How can a binder hold a surface that is part helix and part strand? Here the strands offer backbone groups that need well-aimed hydrogen bonds, while the helices mix oily side chains with charged ones, which are costly to bury without a partner. The target is a bacterial ribonuclease H, and the binder is a nanobody, whose three variable loops are called CDR1, CDR2 and CDR3.

Target: MEPGSFVIYSDGSALRNPGPAGCGWVVLSSGKVVYEGFESIGHATNQVAEILAAAHGLNNLPANSSIDVHTDSLYVVQTMKGAFKKKANIEHWVFLDEAVRRHASVRFHHVKGHAGHDMNERADVLANKGSELSRKRLAAGS

Starting nanobody: QVQLVESGGGLVQVGGSLRLSCVVSGSIFRFYNVGWYRQAPGKRREMVADISYGGYTDYAGSVKGRFTISRDNAKKTSYLQMNNVKPEDTGVYYCRLGYYPPYWGQGTQVTVSS

Modelled complex:
């Protein structure tokens, strides 16, 4: 996949806070879904799941792209815009910052509108696949 | 952008040991799960071992107690220590990064001889 302009909808899921958690993301190009994914992240908080969902979404795209990331996490949006300080989850923020630096530009937006909520719901389904996998792996043993 | 390179394969005698490595290039590794899979000719690729980014491991029943998966986040590397190898362990070994979608390496051949 060549560098380009992409829109990501990312969502994190934790079955408890903290608890079995996962990440989901949906990628659009020219208004069409071109890619989607999910990841199991084990035992984590909702906040960690949201950070990692955005980071995984960015890391699964070719470097030097121009990307708009949509999430319903005000924590992620406001922190990445500089309104909130990175006082907790430092290692996770470093990972997201590194993911952002791979690209030509990355902007963060809070999810809005019917189409935005539909895509966020799709990302949520994927995140729940990740958290369910985490639940099964943690239950089977560590 | 992301490349996985397996190494350490080769010829090993029954009952012997071999250590496989999977090095991940690029900036990603830390919060990804790693798996090792194998494929014998004419068979499906099967899971051998898996390690989460937090260190939790899981093994196929056929290798439990003989193989150990590990990871070194600083080196962006996963290892598969193969002990007491058997003829049925022969195949191409692949590492996998992430769950869906996975990144795959090109594989390394392990041949167990009697």
């Amino acid at each position: 996949m060549e560098p380009g302009s992409f829109v990501i909808y990312s969502d994190g899921s934790a079955l408890r806070n903290p608890g079995p958690a996962g990440c989901g993301w949906v990628v659009l190009s020219s208004g069409k879904v071109v890619y989607e994914g999910f990841e199991s992240i084990g035992h984590a908080t909702n906040q960690v799941a949201e950070i990692l969902a955005a980071a995984h979404g960015l890391n699964n795209l070719p470097a030097n792209s121009s990307i708009d990331v949509h999430t319903d996490s005000l924590y992620v949006v406001q922190t990445m815009k500089g309104a909130f300080k990175k006082k907790a989850n430092i290692e996770h923020w470093v990972f997201l910052d590194e993911a952002v630096r791979r690209h030509a530009s990355v902007r963060f937006h809070h999810v809005k509108g019917h189409a935005g909520h539909d895509m966020n719901e799709r990302a949520d389904v994927l995140a729940n696949k990740g958290s369910e996998l985490s639940r099964k792996r943690l239950a089977a043993g560590s | 952008q992301v490349q996985l390179v397996e190494s350490g394969g080769g010829l090993v005698q029954v009952g012997g040991s071999l250590r496989l490595s999977c090095v991940v290039s690029g900036s990603i590794f830390r919060f990804y799960n790693v798996g090792w899979y194998r494929q014998a000719p004419g068979k499906r690729r099967e899971m051998v071992a898996d390690i989460s980014y937090g260190g939790y491991t899981d093994y196929a029943g056929s290798v439990k107690g003989r193989f150990t998966i590990s990871r070194d986040n600083a080196k962006k590397t996963s290892y598969l220590q193969m002990n007491n190898v058997k003829p049925e362990d022969t195949g191409v070994y692949y590492c996998r990064l992430g769950y869906y979608p996975p990144y795959w390496g090109q594989g390394t051949q392990v041949t167990v001889s009697s």

All structures are predicted, and each outcome comes from comparing computed interfaces, with nothing measured. Residues are numbered sequentially along each chain, without an antibody numbering scheme. Edits are always to the binder.

## Mutant 1: Arg30Lys and Tyr103Gln

Arg30 in CDR1 forms a salt bridge with target Glu91. Tyr103 in CDR3 lies against target Asn60 and hydrogen-bonds to it. Can another cation and an amide do these jobs?

Result: The mutant ranks lower than the starting design. No reliable pose emerges, so neither edit can be singled out.

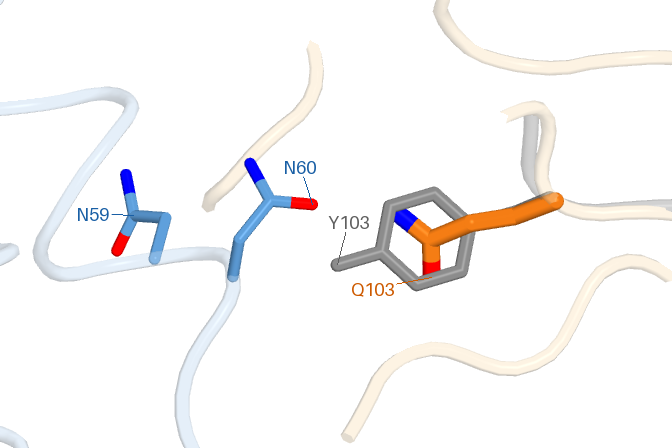
Tyr103Gln beside target Asn59 and Asn60, with the old side chain gray, the new one orange and target residues blue. The close-ups each come from a single predicted structure, whose polar contacts are dashed; some don't hold up in repeat predictions, and the text doesn't count them.

## Mutant 2: Arg30Gly and Tyr100Asp

Arg30 pairs with target Glu91, while Tyr100 in CDR3 covers target Glu36, Gly37 and Phe38, bonding backbone to backbone with the last. What do smaller residues do here?

Result: Predicted affinity decreases sharply, and the placement becomes uncertain. Removing the salt bridge could contribute, as could putting an acid near Glu36.

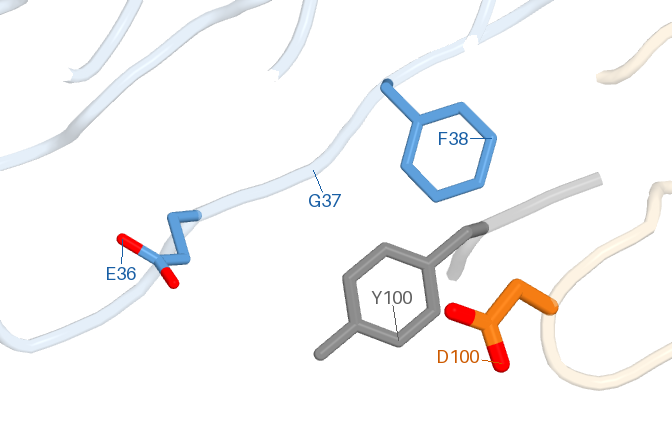
Tyr100Asp with target Glu36, Gly37 and Phe38.

## Mutant 3: Tyr56Phe, Tyr99Phe and Tyr100Arg

Tyr56 in CDR2 touches target Leu138 and Ser142. Tyr99 in CDR3 contacts target Phe38 and Leu133, and its backbone bonds to Glu39. Tyr100 lies along the same strand. How does replacing all three tyrosines fare?

Result: The combination is expected to hurt. Without a dependable pose, the missing hydroxyls cannot be separated from the new charge.

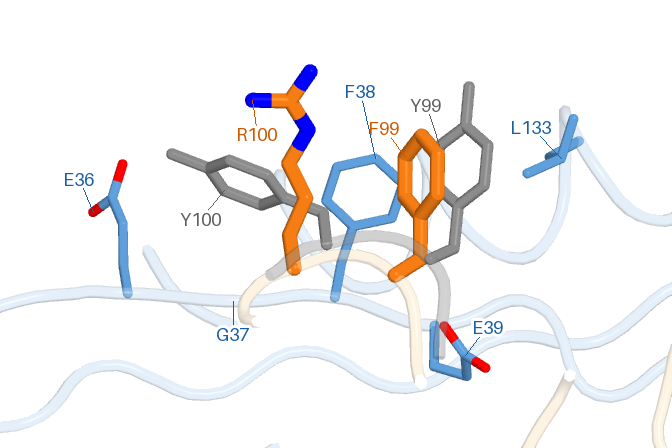
Tyr100Arg and Tyr99Phe with target Glu36 to Glu39 and Leu133.

## Mutant 4: Tyr53Phe

Tyr53 in CDR2 rests on target Ile41 and hydrogen-bonds to its backbone. How much does one hydroxyl matter?

Result: The predicted loss is large, and the model cannot place the binder confidently. Only the hydroxyl is removed, so its bond to the strand probably helps anchor the complex.

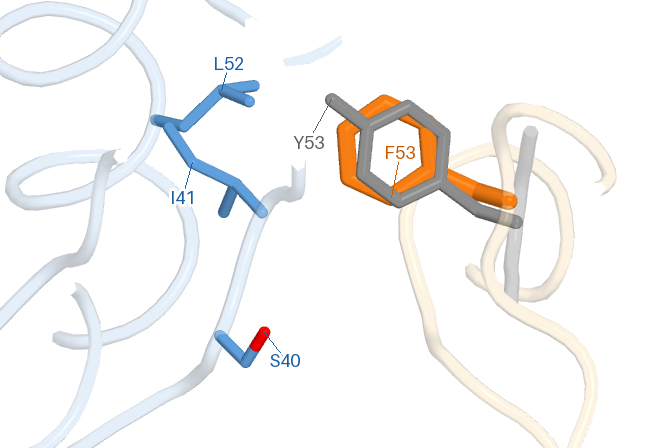
Tyr53Phe with target Ser40, Ile41 and Leu52.

## Mutant 5: Ser27Lys and Tyr103Asn

Ser27 in CDR1 grazes target Glu98 and Arg102, and Tyr103 sits on target Asn60. What happens with a longer residue at one position and a shorter one at the other?

Result: The ranking is essentially unchanged, and the starting design stays. Neither new residue makes a lasting contact, and binder Tyr32 leaves target Phe95. The Tyr103 contacts seem dispensable here, unless the other edit compensates.

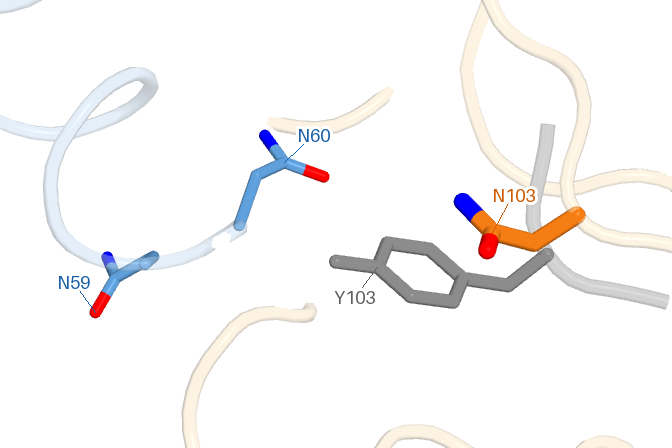
Tyr103Asn with target Asn59 and Asn60.

## Mutant 6: Ser27Trp and Phe31Gln

Ser27 is at the fringe of the site. Phe31 in CDR1 nestles among target Leu52, Glu91, His92 and Phe95, with its backbone bonded to His56. Can the loop trade one ring for another elsewhere?

Result: The calculation strongly disfavors this pair and settles on no pose. Glutamine may suit the partly oily pocket poorly, though the bulky tryptophan could also interfere.

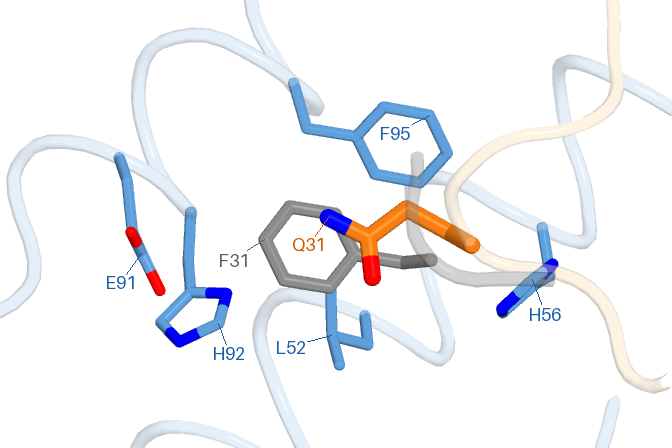
Phe31Gln with target Leu52, His56, Glu91, His92 and Phe95.

## Mutant 7: Phe31Lys and Asn33Gln

Phe31 occupies its pocket between helices, and Asn33 in CDR1 hydrogen-bonds to target Glu39 and the Ser40 backbone. Do long, flexible side chains suit these places?

Result: Predicted affinity falls steeply, with no trustworthy pose. Lysine would be costly to bury, and glutamine may overshoot asparagine's partners.

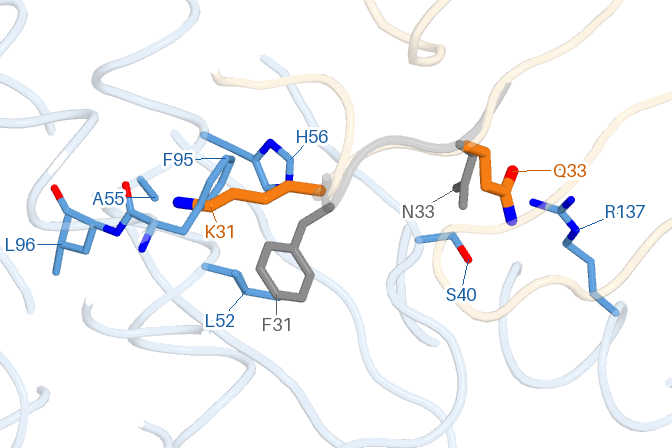
Phe31Lys and Asn33Gln laid onto the earlier pose, near target Ser40, Leu52, His56 and Phe95.

## Mutant 8: Pro101Ser

Pro101 in CDR3 leans on target Tyr35. What follows when the backbone is freed from proline's ring?

Result: A large predicted gain makes this the best design so far. Ser101 only brushes target Tyr35 and Asn60, but contacts change around it. Binder Tyr32 now touches Asn59 and bonds to Asn60, and Tyr99 bonds to Arg137, while the Tyr100 bond to Phe38 and the Tyr103 bond to Asn60 disappear. A more pliable loop probably lets the interface settle differently.

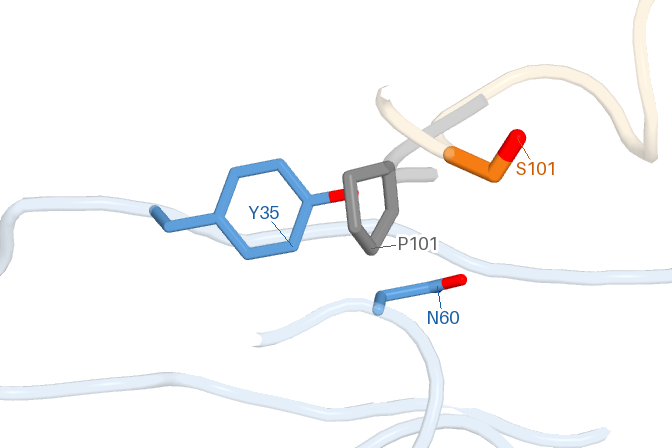
Pro101Ser with target Tyr35 and Asn60, the old binder laid onto the new pose.

## Mutant 9: Tyr53Phe with Ser101 present

Tyr53 still bonds to the target's Ile41 backbone and now also touches Leu52. Does this setting change the answer for its hydroxyl?

Result: The mutant again ranks far lower and lacks a reliable pose. The extra packing apparently cannot replace the hydrogen bond.

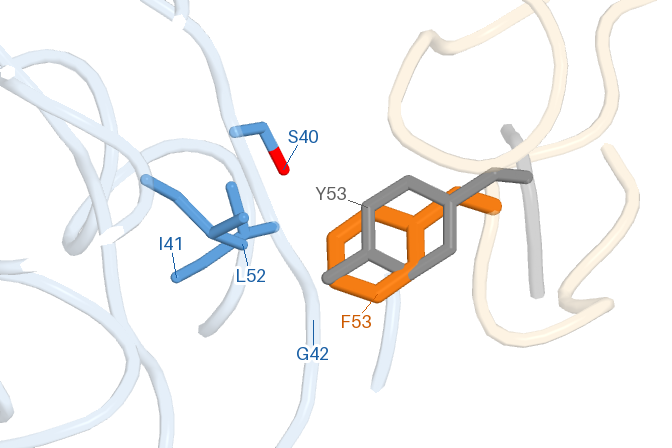
Tyr53Phe with target Ser40, Ile41, Gly42 and Leu52.

## Mutant 10: Gly54Pro and Tyr99Asp

Gly54 in CDR2 has no regular contact. Tyr99 touches target Leu133, bonds to Arg137 and, through its backbone, to Glu39. What comes of a stiffer CDR2 and an acid in CDR3?

Result: Predicted affinity increases, and both edits are kept. Pro54 just reaches target Ile41, Asp99 makes only faint contact with Glu39, and binder Asn33 adds packing and a backbone bond to Glu39. That closer fit may help, but the new residues' own contacts explain little.

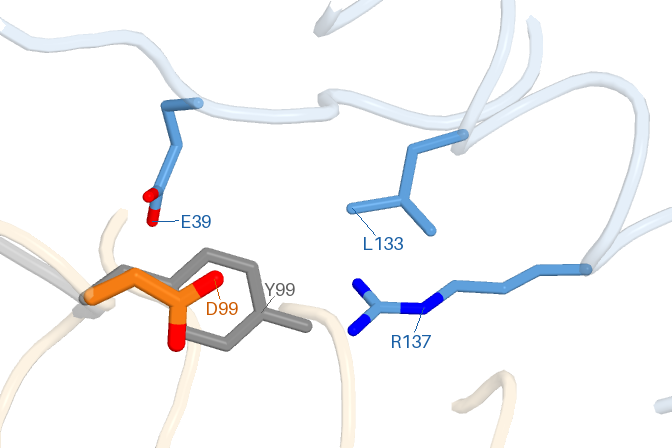
Tyr99Asp with target Glu39, Leu133 and Arg137.

## Mutant 11: Asp50Gly, Tyr100Trp and Ser101Asp

Asp50 in CDR2 forms a salt bridge with target Arg137. Tyr100 covers target Tyr35, Gly37 and Phe38, with a backbone bond to Tyr35, and Ser101 lies lightly against Tyr35 and Asn60. How does moving an acid and enlarging a ring work out?

Result: These edits are expected to hurt badly. The binder shifts, none of the new residues holds a contact, and binder Tyr32 loses Asn59 and Asn60. The missing salt bridge and the larger ring are both plausible causes.

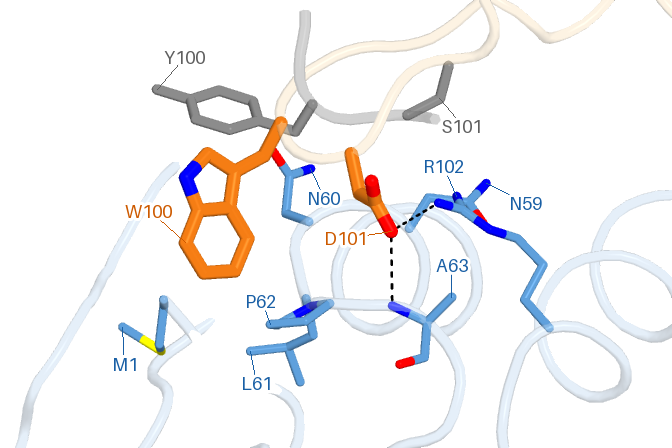
Tyr100Trp and Ser101Asp near target Asn59 to Ala63 and Arg102, the old binder laid onto the new pose.

## Mutant 12: Tyr32Phe, Pro54Phe and Tyr56Ser

Tyr32 in CDR1 contacts target His56, Asn59 and Phe95 and bonds to Asn60. Pro54 skims target Ile41, and Tyr56 touches Leu138 and Ser142. What does rearranging the aromatic residues do?

Result: The calculation favors this mutant, which becomes the best design so far. Phe32 keeps its neighbors except Asn60. Phe54 spans target Ile41, Gly42, Arg137 and Leu138, Ser56 touches Arg137, and binder Asp99 gains bonds to Glu39 and the Ser40 backbone. Phe54 plausibly fills space between strand and helix, although no edit is tested alone.

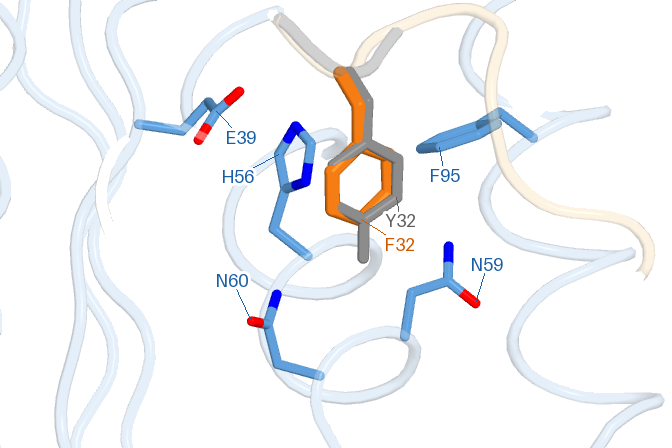
Tyr32Phe with target Glu39, His56, Asn59, Asn60 and Phe95.

## Mutant 13: Phe29Leu, Ser52Gly and Tyr103Trp

Phe29 in CDR1 and Ser52 in CDR2 lightly touch target Phe95 and Arg137, respectively. Tyr103 now lies on target Asn59 and Asn60, bonding to the Asn59 backbone. How do two trims and a bigger ring compare?

Result: The outcome is a predicted loss. Trp103 keeps those contacts and adds target Leu61, while Leu29 and Gly52 have no stable contact. This leaves the loss largely unexplained, though the replaced residues may support loop shape.

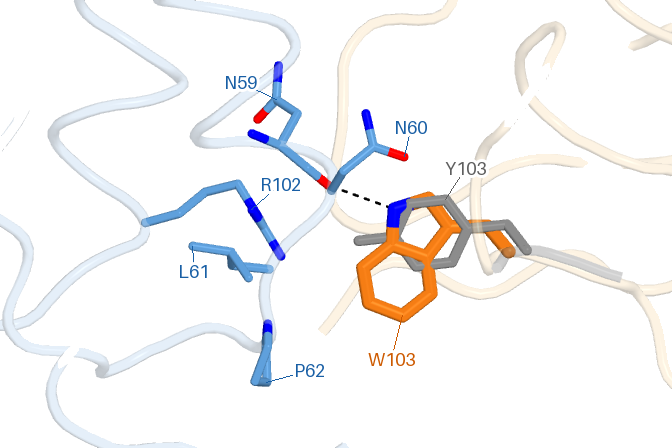
Tyr103Trp with target Asn59 to Pro62 and Arg102.

## Mutant 14: Tyr53Ile and Tyr100Phe

Tyr53 bonds to the target's Ile41 backbone. Tyr100 covers target Glu36 to Phe38, with a backbone bond to Tyr35. Will purely hydrocarbon side chains serve?

Result: The mutant ranks much lower, with its pose in doubt. Losing the Tyr53 hydroxyl could account for this, so Phe100 cannot be judged.

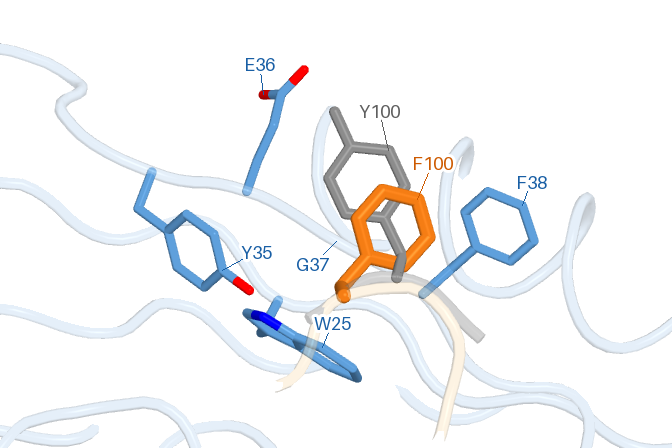
Tyr100Phe with target Trp25 and Tyr35 to Phe38.

## Mutant 15: Asn33Ile, Tyr53Ile and Gly98Ser

Asn33 bonds to target Glu39 and Ser40, Tyr53 bonds to Ile41, and Gly98 in CDR3 sits just within reach of Glu39. How does this strand respond to different partners?

Result: The set is heavily disfavored by the calculation and yields no convincing pose. Isoleucine side chains cannot hydrogen-bond, which probably leaves the strand's polar groups unsatisfied.

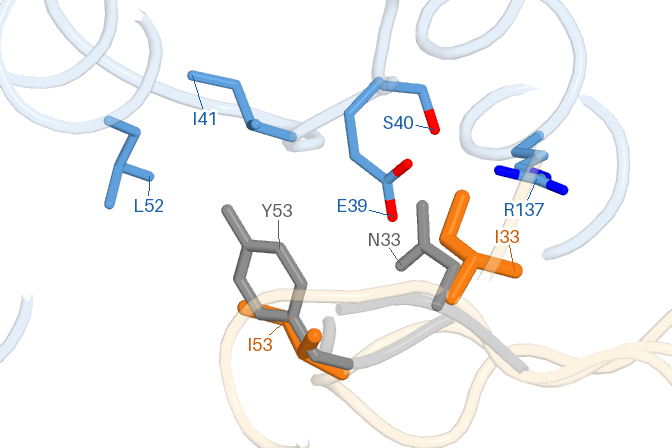
Asn33Ile and Tyr53Ile laid onto the earlier pose, with target Glu39 to Ile41, Leu52 and Arg137.

## Mutant 16: Ile28Leu, Phe29Tyr and Asp99Gly

In CDR1, Ile28 touches target Asn59 and Phe29 grazes Phe95. Asp99 now forms a salt bridge with target Arg137, touches Leu133 and bonds to Glu39 and Ser40, although it shares Glu39's negative charge. What is the balance when that acid goes?

Result: Predicted affinity decreases greatly. Leu28 adds target Arg102, Tyr29 has no firm contact, and Gly99 keeps only the backbone bond to Glu39. Binder Phe54 also loses Arg137 and Leu138, and Pro102 loses Tyr35. Asp99's interactions probably outweigh its repulsion, though the CDR1 edits may share the blame.

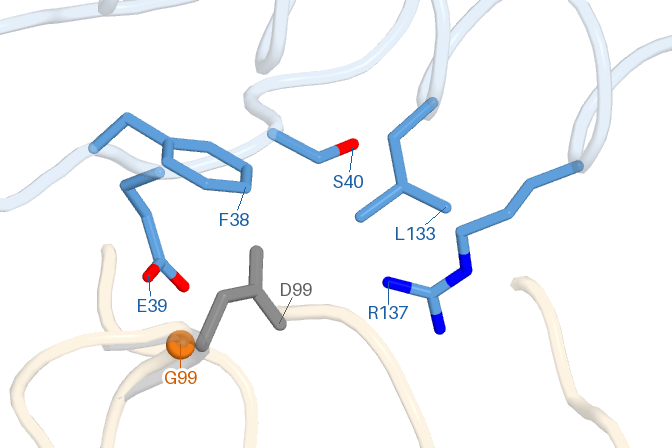
Asp99Gly with target Phe38, Glu39, Ser40, Leu133 and Arg137.

## What this target wants

The best design overall is mutant 12, carrying Tyr32Phe, Gly54Phe, Tyr56Ser, Tyr99Asp and Pro101Ser. It ranks far higher than the start and has a confidently predicted interface.

Final nanobody: QVQLVESGGGLVQVGGSLRLSCVVSGSIFRFFNVGWYRQAPGKRREMVADISYFGSTDYAGSVKGRFTISRDNAKKTSYLQMNNVKPEDTGVYYCRLGDYSPYWGQGTQVTVSS

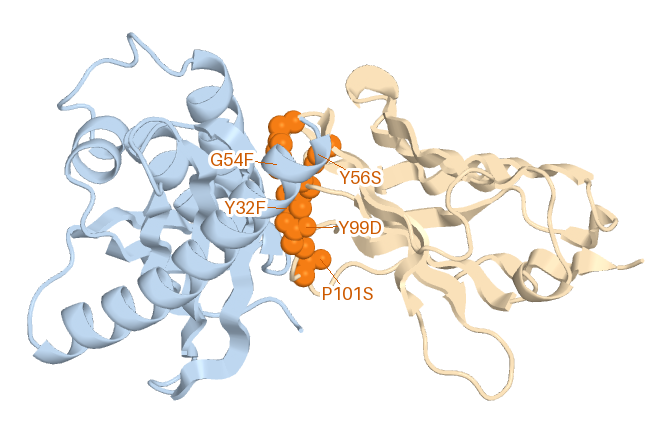
The final complex, with the target pale blue, the binder pale orange and side chains that differ from the start as orange spheres.

Two preferences rest on single edits. The predictions favor tyrosine at binder position 53, where it bonds to the target's Ile41 backbone, and serine over proline at 101.

The others are inferred from contacts and combined edits. Along the target's strands, the predictions favor a short amide at binder position 33 for Glu39 and Ser40, and tyrosine at 100 over Glu36 to Phe38. Against the helices, they favor rings at binder positions 31 and 32 near target His56 and Phe95, and another at 54 between Ile41 and Leu138, with a small residue at 56. Opposite charges complete the fit: binder Arg30 meets target Glu91, and binder Asp50 and Asp99 meet target Arg137.

The calculations argue against polar replacements for binder Phe31, against removing hydrogen-bonding side chains that face the strand, and against dropping those salt bridges. Extra contact at the rim, as with Trp103 or Leu28, is not enough by itself to expect tighter binding.